Mutating an antibody Fv against a DUF3144 protein

The target is the DUF3144 domain-containing protein from Gammaproteobacteria bacterium SG8_31.

Target sequence: MTDEATEREFRRVADTFIDLANEHIQTIQKENVGMALLFAAARFNAFVVASHAGTLEKYEGEHDKAVEFFTAEYLRMLRENLDDYRRAFEEAG

Starting Fv, numbered sequentially along each chain: VH: QVQLQQPGAELVMPGASVKLSCKASGYTSKDSYMHWVKQRPGEGLEWIGEIDPGDGETNDNQKFKGKATLTVDKSSSTAYMQLSSLTSEDSAVYYCARSGGLPLSRHLMSYWGQGTSVTVSS VL: DIQMTQSPSSLSASLGGKVTITCKASQDVKYKLAWYQHKPGKGPRLLIHYTKFSYPGIPSRFSGSGSGRDYSFSISNLEPVDIATYYCLQSYSGYTFGAGTKLELK

This is the structural model for those sequences.
């Protein structure tokens, strides 16, 4: 699988989550939908870490690295998206 | 500041082809699709197709199959639409449009060019 | 293919007034419905996306609502700069514009 095909599939899957969030905010406060997304990501990523570890000893050895990794990645992505919205406001005048 | 630059006008002969350009300047996301939209005089907007500037993959309106061909040149940040076998039905203003942001929707038509007026002479 | 039926085709309204434009889709478009303003000699301008959310910088007097197949767009406190043609766009399956609504002031 090419790097471009992998990136396209990643973006396609991410779009499906955004579509679902946009559907929920029609009836649920957008701040609450945002928090639910954050909770769901944390729960699922903890499952991924546990699945790769297989034992408690390995899991405990991966715990701090996982926290550091996911925290850094989320911060990077959030900043990029906040910058995009800032630019959209600046361009609209 | 994102801008989509299109030539103002093209005068072409019936039966010929024309290749319209849309050059992006300023910040553009390589993940955002470029769309093309047609408007005949006195008529509404009609979507022609979209192209992923990253890999050249297209999603085209079946009505324009065989009429419009979308391409990109990554090195110049320019998208192209070739219109073939021109007739008077093809006389219209042609817009390019794209999204300004990655994560909300890569397909959103939030930035538009000013349009190229194509006139097919008799 | 999804067809979009936009109504009315034209409107006349007074400064300071309110107008409402509707679009009906041939099938459920799952809130993937946007509204555009188009003035002669310029490219279209995105106003509302995902049914009701204003694009950054758009005045709050522009609003949208709807679900399923039925969507509405309103302009309140009409100003002279609002003279334009307005289009809905569905993006659920392909991309289909409504036929447009030409707004004029009395």
């Amino acid at each position: 699988m090419t790097d471009e095909a992998t990136e396209r599939e990643f973006r396609r899957v991410a779009d499906t989550f955004i579509d679902l969030a946009n559907e929920h905010i029609q009836t649920i406060q957008k701040e609450n939908v945002g928090m639910a997304l954050l909770f769901a990501a944390a729960r699922f990523n903890a499952f991924v870490v546990a699945s790769h570890a297989g034992t408690l000893e390995k899991y405990e050895g991966e715990h701090d690295k996982a926290v550091e990794f996911f925290t850094a990645e989320y911060l990077r992505m959030l900043r990029e998206n906040l910058d995009d919205y800032r630019r959209a406001f600046e361009e609209a005048g | 500041q994102v801008q989509l630059q299109q030539p103002g006008a093209e005068l072409v002969m019936p039966g010929a082809s024309v290749k319209l350009s849309c050059k992006a300047s300023g910040y553009t996301s390589k993940d955002s699709y470029m769309h093309w939209v047609k408007q005949r005089p006195g008529e509404g907007l009609e979507w022609i197709g979209e192209i992923d500037p990253g890999d050249g993959e297209t999603n085209d309106n079946q009505k324009f199959k065989g009429k419009a061909t979308l391409t990109v040149d990554k090195s110049s940040s320019t998208a192209y639409m070739q219109l073939s076998s021109l007739t008077s039905e093809d006389s219209a203003v042609y817009y390019c449009a794209r999204s300004g942001g990655l994560p909300l929707s890569r397909h959103l038509m939030s930035y538009w060019g000013q349009g190229t007026s194509v006139t097919v002479s008799s | 293919d999804i067809q979009m039926t936009q109504s009315p085709s034209s409107l006349s309204a007074s400064l300071g007034g309110k107008v409402t434009i509707t679009c009906k889709a041939s099938q459920d478009v799952k809130y993937k419905l946007a509204w555009y303003q188009h003035k002669p000699g310029k490219g279209p301008r995105l106003l509302i996306h995902y049914t009701k959310f204003s694009y950054p910088g758009i005045p709050s007097r522009f609003s949208g609502s709807g679900s399923g197949r039925d969507y509405s767009f309103s302009i309140s406190n009409l100003e002279p700069v609002d003279i334009a043609t307005y289009y809905c766009l569905q993006s659920y399956s392909g991309y289909t514009f409504g036929a447009g609504t030409k707004l004029e002031l009395k």

All structures and outcomes here are computed rather than measured, and real binding may differ.

1. Problem: Would heavy-chain P to L at position 103 and R to H at 106, with light-chain Y to I at 31, strengthen the binder's grip? Solution: No, predicted binding stays roughly where it was, and the starting design remains the incumbent. There, heavy-chain P103 rests on target N81, heavy-chain R106 pairs with target D15 beside the like-charged R11, and light-chain Y31 lies against target E23 and Q26. The variant cannot be placed reliably, so its contacts offer no explanation.

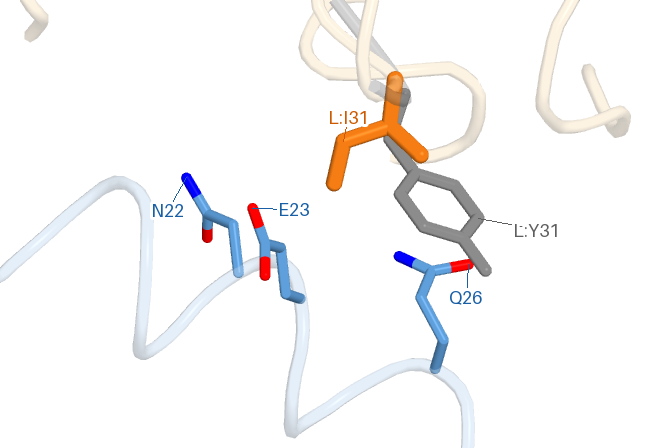
Light-chain Y to I at position 31, with the old side chain gray, the new one orange, and target N22, E23 and Q26 blue. Dashes in these pictures mark polar contacts in a single prediction; the text follows the consensus of the predictions, so the two can differ.

2. Problem: Does a variant with heavy-chain D to N at position 31, plus light-chain Y to Q at 50 and F to E at 53, lose or gain affinity? Solution: Neither is predicted, and the incumbent stays. Heavy-chain N31 gives up a salt bridge to target R11, and light-chain Q50 a hydrogen bond to target D19. Light-chain E53 still touches target I25 and adds a salt bridge to target K30, which may offset those losses.

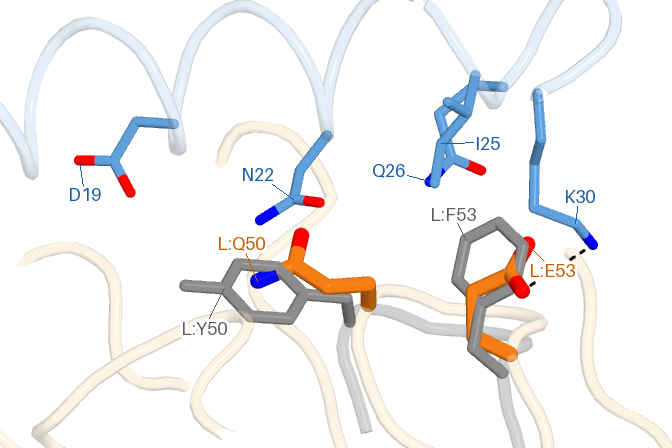
Light-chain Y to Q at position 50 and F to E at 53, with target D19, N22, I25, Q26 and K30.

3. Problem: Will heavy-chain E to F at position 57 and R to P at 106, with light-chain K to R at 30, let the binder engage more strongly? Solution: Yes, more strongly in the prediction, and this variant becomes the incumbent. Heavy-chain F57 packs against target R8 in place of a salt bridge, while light-chain R30 forms a bridge to target E23. Heavy-chain P106 only grazes target D15, which now hydrogen-bonds to heavy-chain H107. Removing a positive charge beside target R11 plausibly helps, though no single mutation can take the credit.

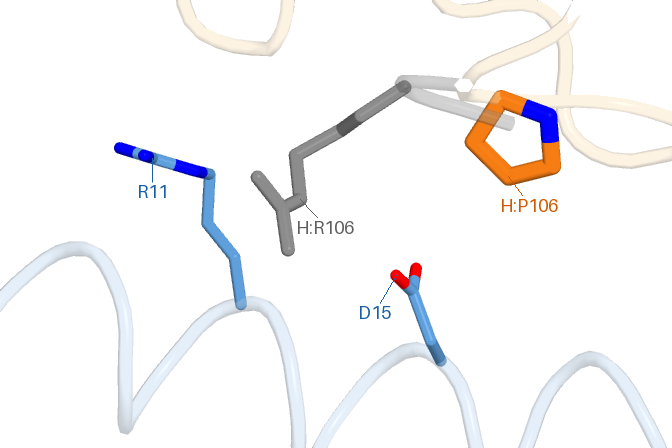
Heavy-chain R to P at position 106, with target R11 and D15.

4. Problem: Should we expect heavy-chain S to D at position 29, F to D at 57 and H to N at 107 to keep, gain or lose binding? Solution: The variant is expected to lose binding and is set aside. In the incumbent's heavy chain, S29 brushes target D84, F57 leans on target R8 and H107 bonds to target D15. The new arrangement is uncertain, but an acid near D84 or the loss of either ring could be costly.

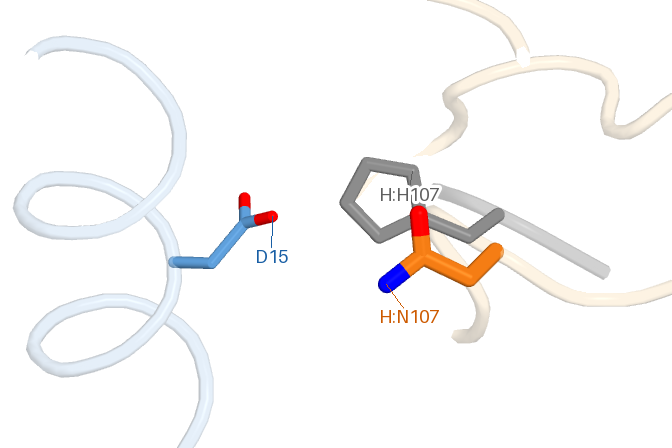
Heavy-chain H to N at position 107, with target D15.

5. Problem: What does heavy-chain D to N at position 31, with light-chain K to R at 32 and P to F at 56, do to affinity? Solution: Nothing meaningful; predicted affinity holds steady, and the incumbent stands. Heavy-chain N31 loosens its contact with target R11, and light-chain R32 moves a salt bridge from target D19 to E23. Light-chain F56 covers target Y85, A88 and F89, which the smaller proline already reaches.

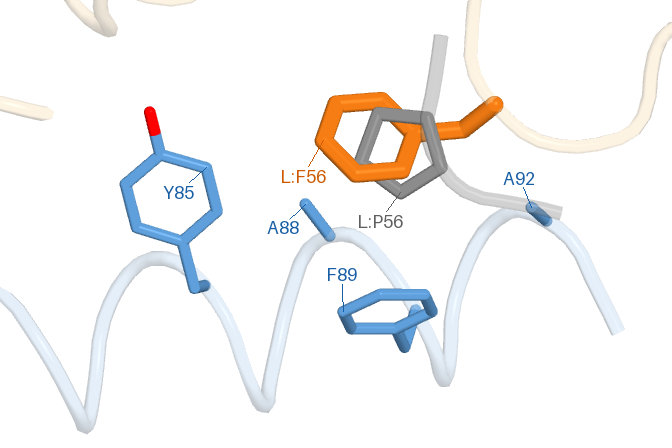
Light-chain P to F at position 56, with target Y85, A88, F89 and A92.

6. Problem: Would heavy-chain F to Y at position 57, with light-chain R to P at 30, tighten the grip? Solution: No, modelled binding is about the same, and neither mutation is kept. Heavy-chain Y57 lies against target R8 as phenylalanine does, suggesting that either ring suits arginine's flat charged group. Light-chain P30 forfeits the salt bridge to target E23, so that pairing may be dispensable.

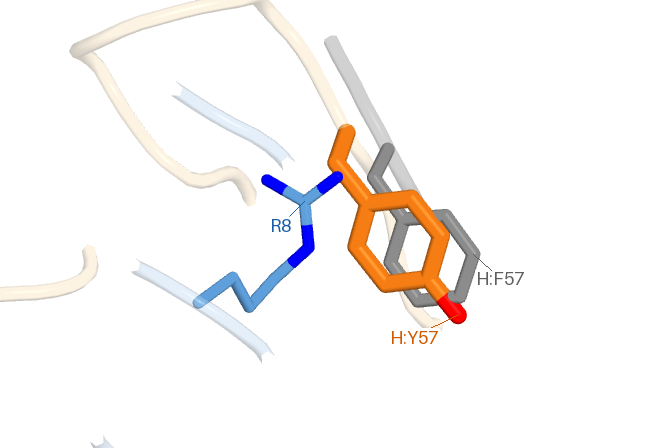
Heavy-chain F to Y at position 57, with target R8.

7. Problem: Is affinity lost or gained with heavy-chain D to V at position 55 and L to Y at 104? Solution: A great deal of predicted affinity is lost, so the incumbent stays. Heavy-chain D55 touches target E4 and pairs with target R8, while heavy-chain L104 skims target N22 and I25. No dependable structure emerges for the variant. Valine cannot form the salt bridge and tyrosine may be too bulky, so either could be responsible.

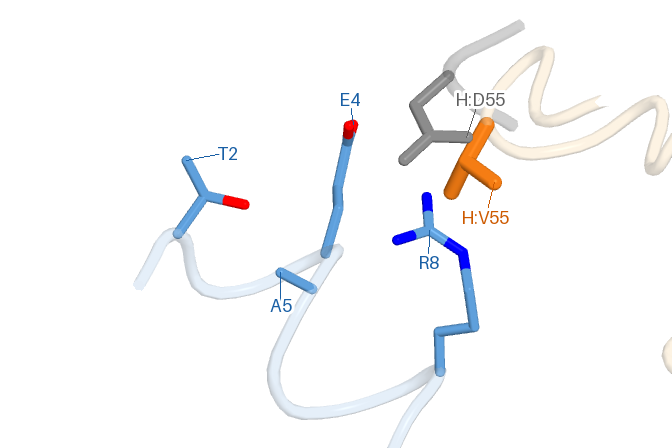
Heavy-chain D to V at position 55, with target T2, E4, A5 and R8.

8. Problem: Will heavy-chain Y to L at position 27, with light-chain Y to K at 31, make the binder engage more strongly? Solution: No, less strongly by prediction, and both tyrosines are retained. Heavy-chain Y27 rests against target R87, and light-chain Y31 against target Q26. Broad rings may support these long polar side chains better, but the variant's placement is too uncertain to tell.

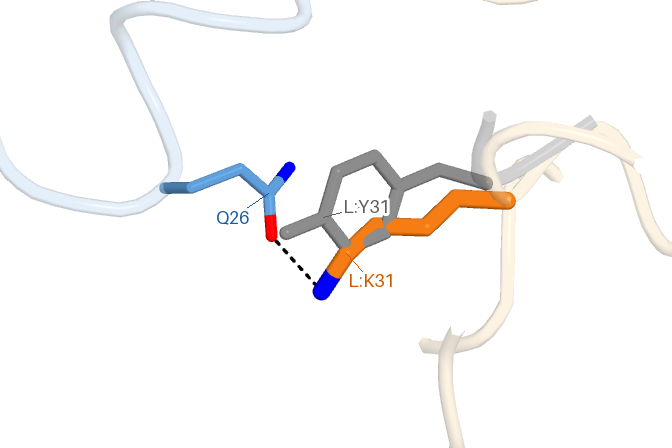
Light-chain Y to K at position 31, with target Q26.

9. Problem: Is a variant with heavy-chain S to N at position 29 and light-chain Y to R at 31 likely to keep, gain or lose binding? Solution: It is expected to keep it, leaving the incumbent in place. Heavy-chain N29 hydrogen-bonds to target D84, but heavy-chain L102 leaves target D84 and Y85. Likewise, light-chain R31 takes over the salt bridge to target E23 from light-chain R30. The new contacts seem merely to replace old ones.

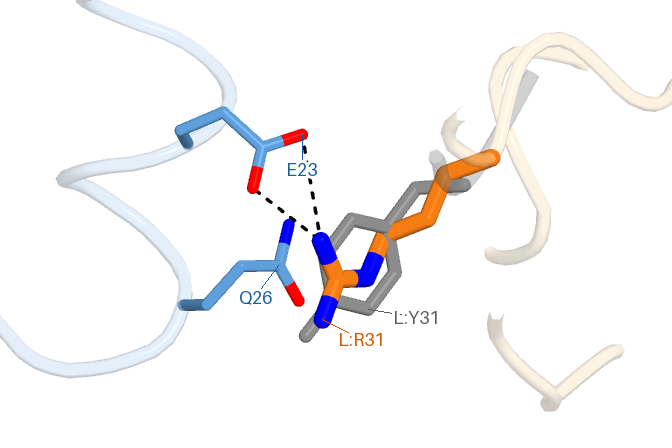
Light-chain Y to R at position 31, with target E23 and Q26.

10. Problem: What happens to affinity with heavy-chain P to A at position 103 and light-chain P to M at 56? Solution: Predicted affinity rises, and both mutations enter the incumbent. Heavy-chain A103 sheds proline's packing against target I18 and Y85, keeps a backbone hydrogen bond to target N22 and adds one to Y85. Light-chain M56 holds target A88 and F89 but leaves Y85. Removing proline's ring frees the backbone, which may suit hydrogen bonding at 103, although the mutations are not tested separately.

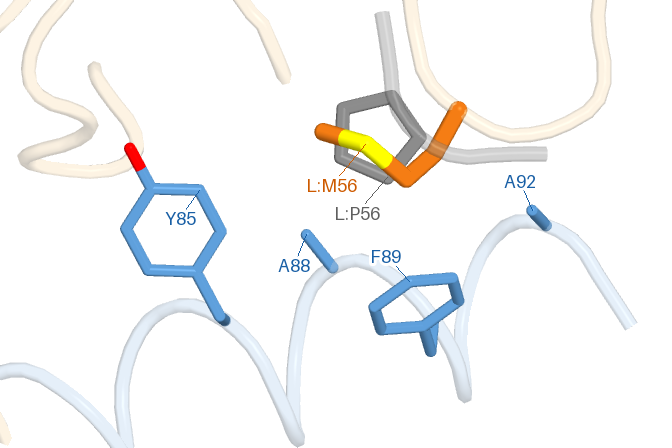
Light-chain P to M at position 56, with target Y85, A88, F89 and A92.

11. Problem: Would light-chain F to I at position 53 strengthen the hold on the target? Solution: No, computed binding hardly moves, and the incumbent keeps phenylalanine. Both side chains meet target I25, and contact shifts elsewhere bring no net benefit. This nonpolar contact apparently does not require a ring.

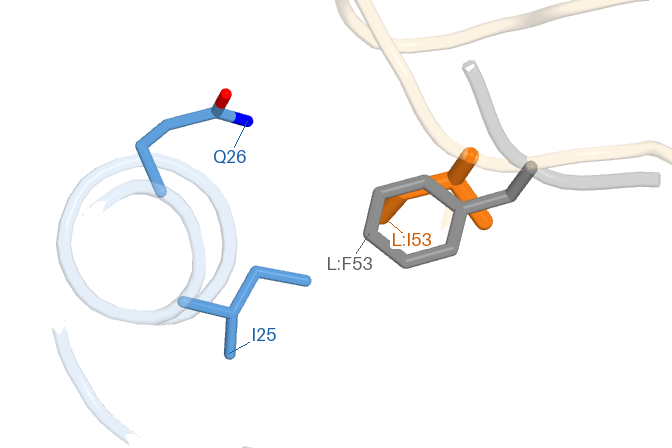
Light-chain F to I at position 53, with target I25 and Q26.

12. Problem: Can you tell whether heavy-chain G to N at position 101 loses or gains affinity? Solution: It gains predicted affinity and is carried forward. Like glycine, asparagine only grazes target N81 and D84, so its own contacts do not explain the gain. Heavy-chain D31 regains its salt bridge to target R11, but so it does in variant 11 without benefit. Perhaps replacing a flexible glycine steadies the loop.

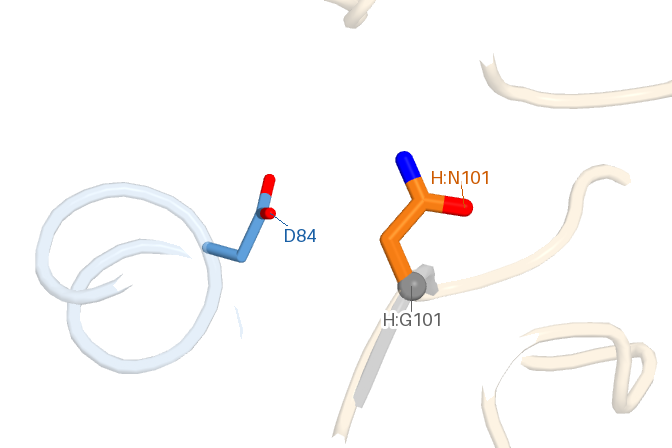
Heavy-chain G to N at position 101, with target D84.

13. Problem: Will heavy-chain D to H at position 52 and Y to N at 111 let the binder engage more strongly? Solution: No, about as strongly in the model, so the incumbent is unchanged. Heavy-chain H52 trades salt bridges with target R8 and R11 for packing against R8. Heavy-chain N111 loses the hydrogen bond to the backbone of target A88 and scarcely reaches target E91. Heavy-chain P106 settles against target D15, but the contacts do not really explain why these losses are tolerated.

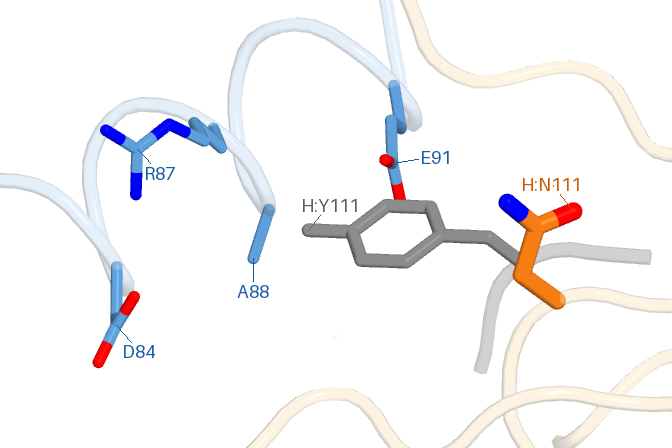
Heavy-chain Y to N at position 111, with target D84, R87, A88 and E91.

14. Problem: With heavy-chain K to Y at position 30 and Y to I at 111, is binding kept, gained or lost? Solution: A loss is expected, and the variant is dropped. Heavy-chain Y30 abandons lysine's salt bridge to target E7 and lies against target R11, where heavy-chain D31 stops packing. Heavy-chain I111 still touches target E91 but no longer bonds to target A88. Variant 13 tolerates losing that bond, which casts suspicion on position 30 without isolating it.

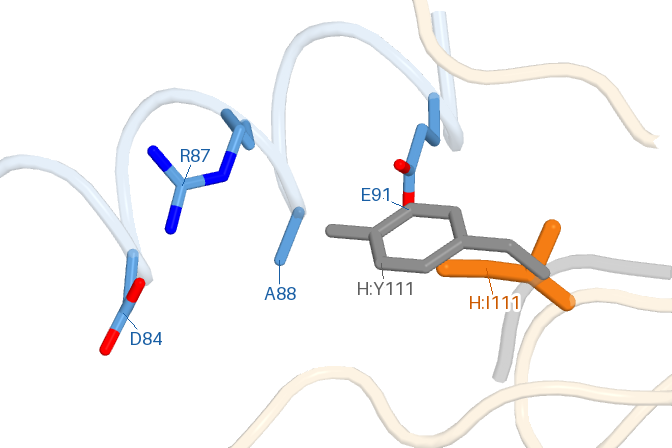
Heavy-chain Y to I at position 111, with target D84, R87, A88 and E91.

15. Problem: What does heavy-chain D to R at position 55, with light-chain Y to H at 50, do to affinity? Solution: It lowers predicted affinity sharply, and the incumbent stands. Heavy-chain R55 pairs with target E7 instead of R8 and brings positive charge close to target R11. Light-chain H50 adds hydrogen bonds to target N22 and Q26, while heavy-chain A103 loses its bond to N22. Together with variant 7, this suggests that the acid at 55 matters, though neither variant changes it alone.

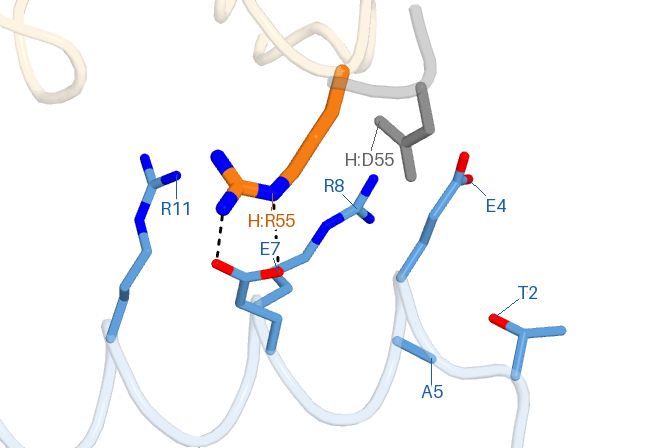
Heavy-chain D to R at position 55, with target E4, E7, R8 and R11.

16. Problem: Would light-chain F to Y at position 53 and M to P at 56 strengthen the grip? Solution: Yes, predicted binding strengthens, and this variant becomes the incumbent. Light-chain Y53 still meets target I25, and the restored P56 still covers target A88 and F89, so their contacts leave the gain unexplained. Heavy-chain L104 now rests on target N22, possibly reflecting a subtly different fit.

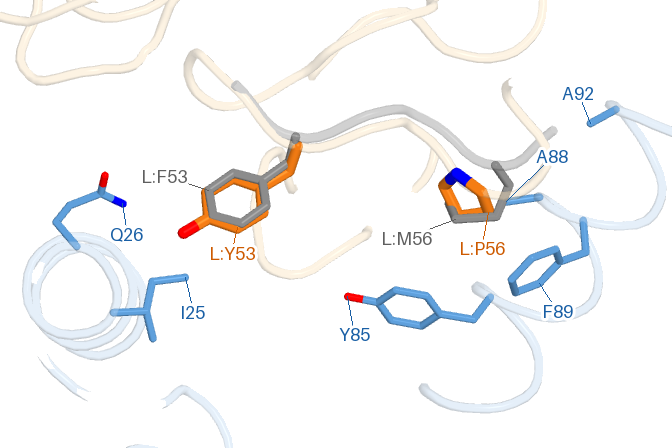
Light-chain F to Y at position 53 and M to P at 56, with target I25, Q26, A88 and F89.

Variant 16 is the best design overall, predicted to bind far better than the start, with moderate confidence in its modelled interface. It carries heavy-chain F57, N101, A103 and P106, and light-chain R30 and Y53.

Final Fv: VH: QVQLQQPGAELVMPGASVKLSCKASGYTSKDSYMHWVKQRPGEGLEWIGEIDPGDGFTNDNQKFKGKATLTVDKSSSTAYMQLSSLTSEDSAVYYCARSGNLALSPHLMSYWGQGTSVTVSS VL: DIQMTQSPSSLSASLGGKVTITCKASQDVRYKLAWYQHKPGKGPRLLIHYTKYSYPGIPSRFSGSGSGRDYSFSISNLEPVDIATYYCLQSYSGYTFGAGTKLELK

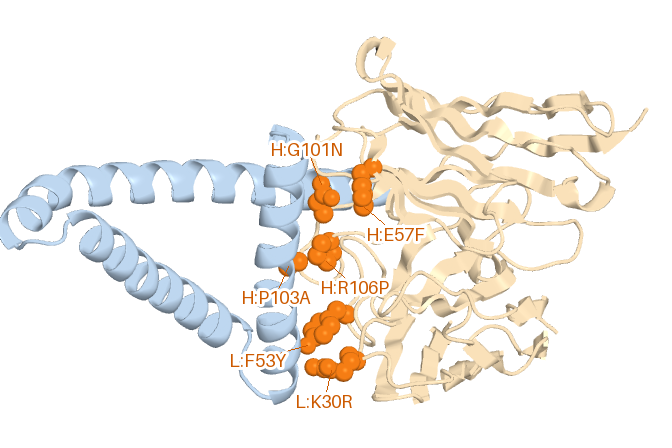
The whole final complex, with the target pale blue, the binder pale orange, and side chains that differ from the start as orange spheres.

What, then, does this target want? Around target R8 and R11, the predictions favor heavy-chain acids, most clearly D55, with D31 and D52 more replaceable, and an aromatic ring at heavy-chain 57. Across target D15, N22, D84 and Y85, they favor a heavy-chain loop with N101, leucines at 102 and 104 for packing, A103 for backbone hydrogen bonds, uncharged P106 and hydrogen-bonding H107. Heavy-chain Y27 and Y111 cover target R87 and E91.

In the favored light chain, basic R30 and K32 face target E23 and D19, tyrosines at 31, 50 and 53 meet target Q26, N22 and I25, and a nonpolar residue at 56 covers target A88 and F89.

Above all, the predictions argue against a nonpolar or positive residue at heavy-chain 55. They also suggest caution in replacing heavy-chain Y27, K30 or H107, or enlarging heavy-chain L104, though all these warnings rest on combined mutations.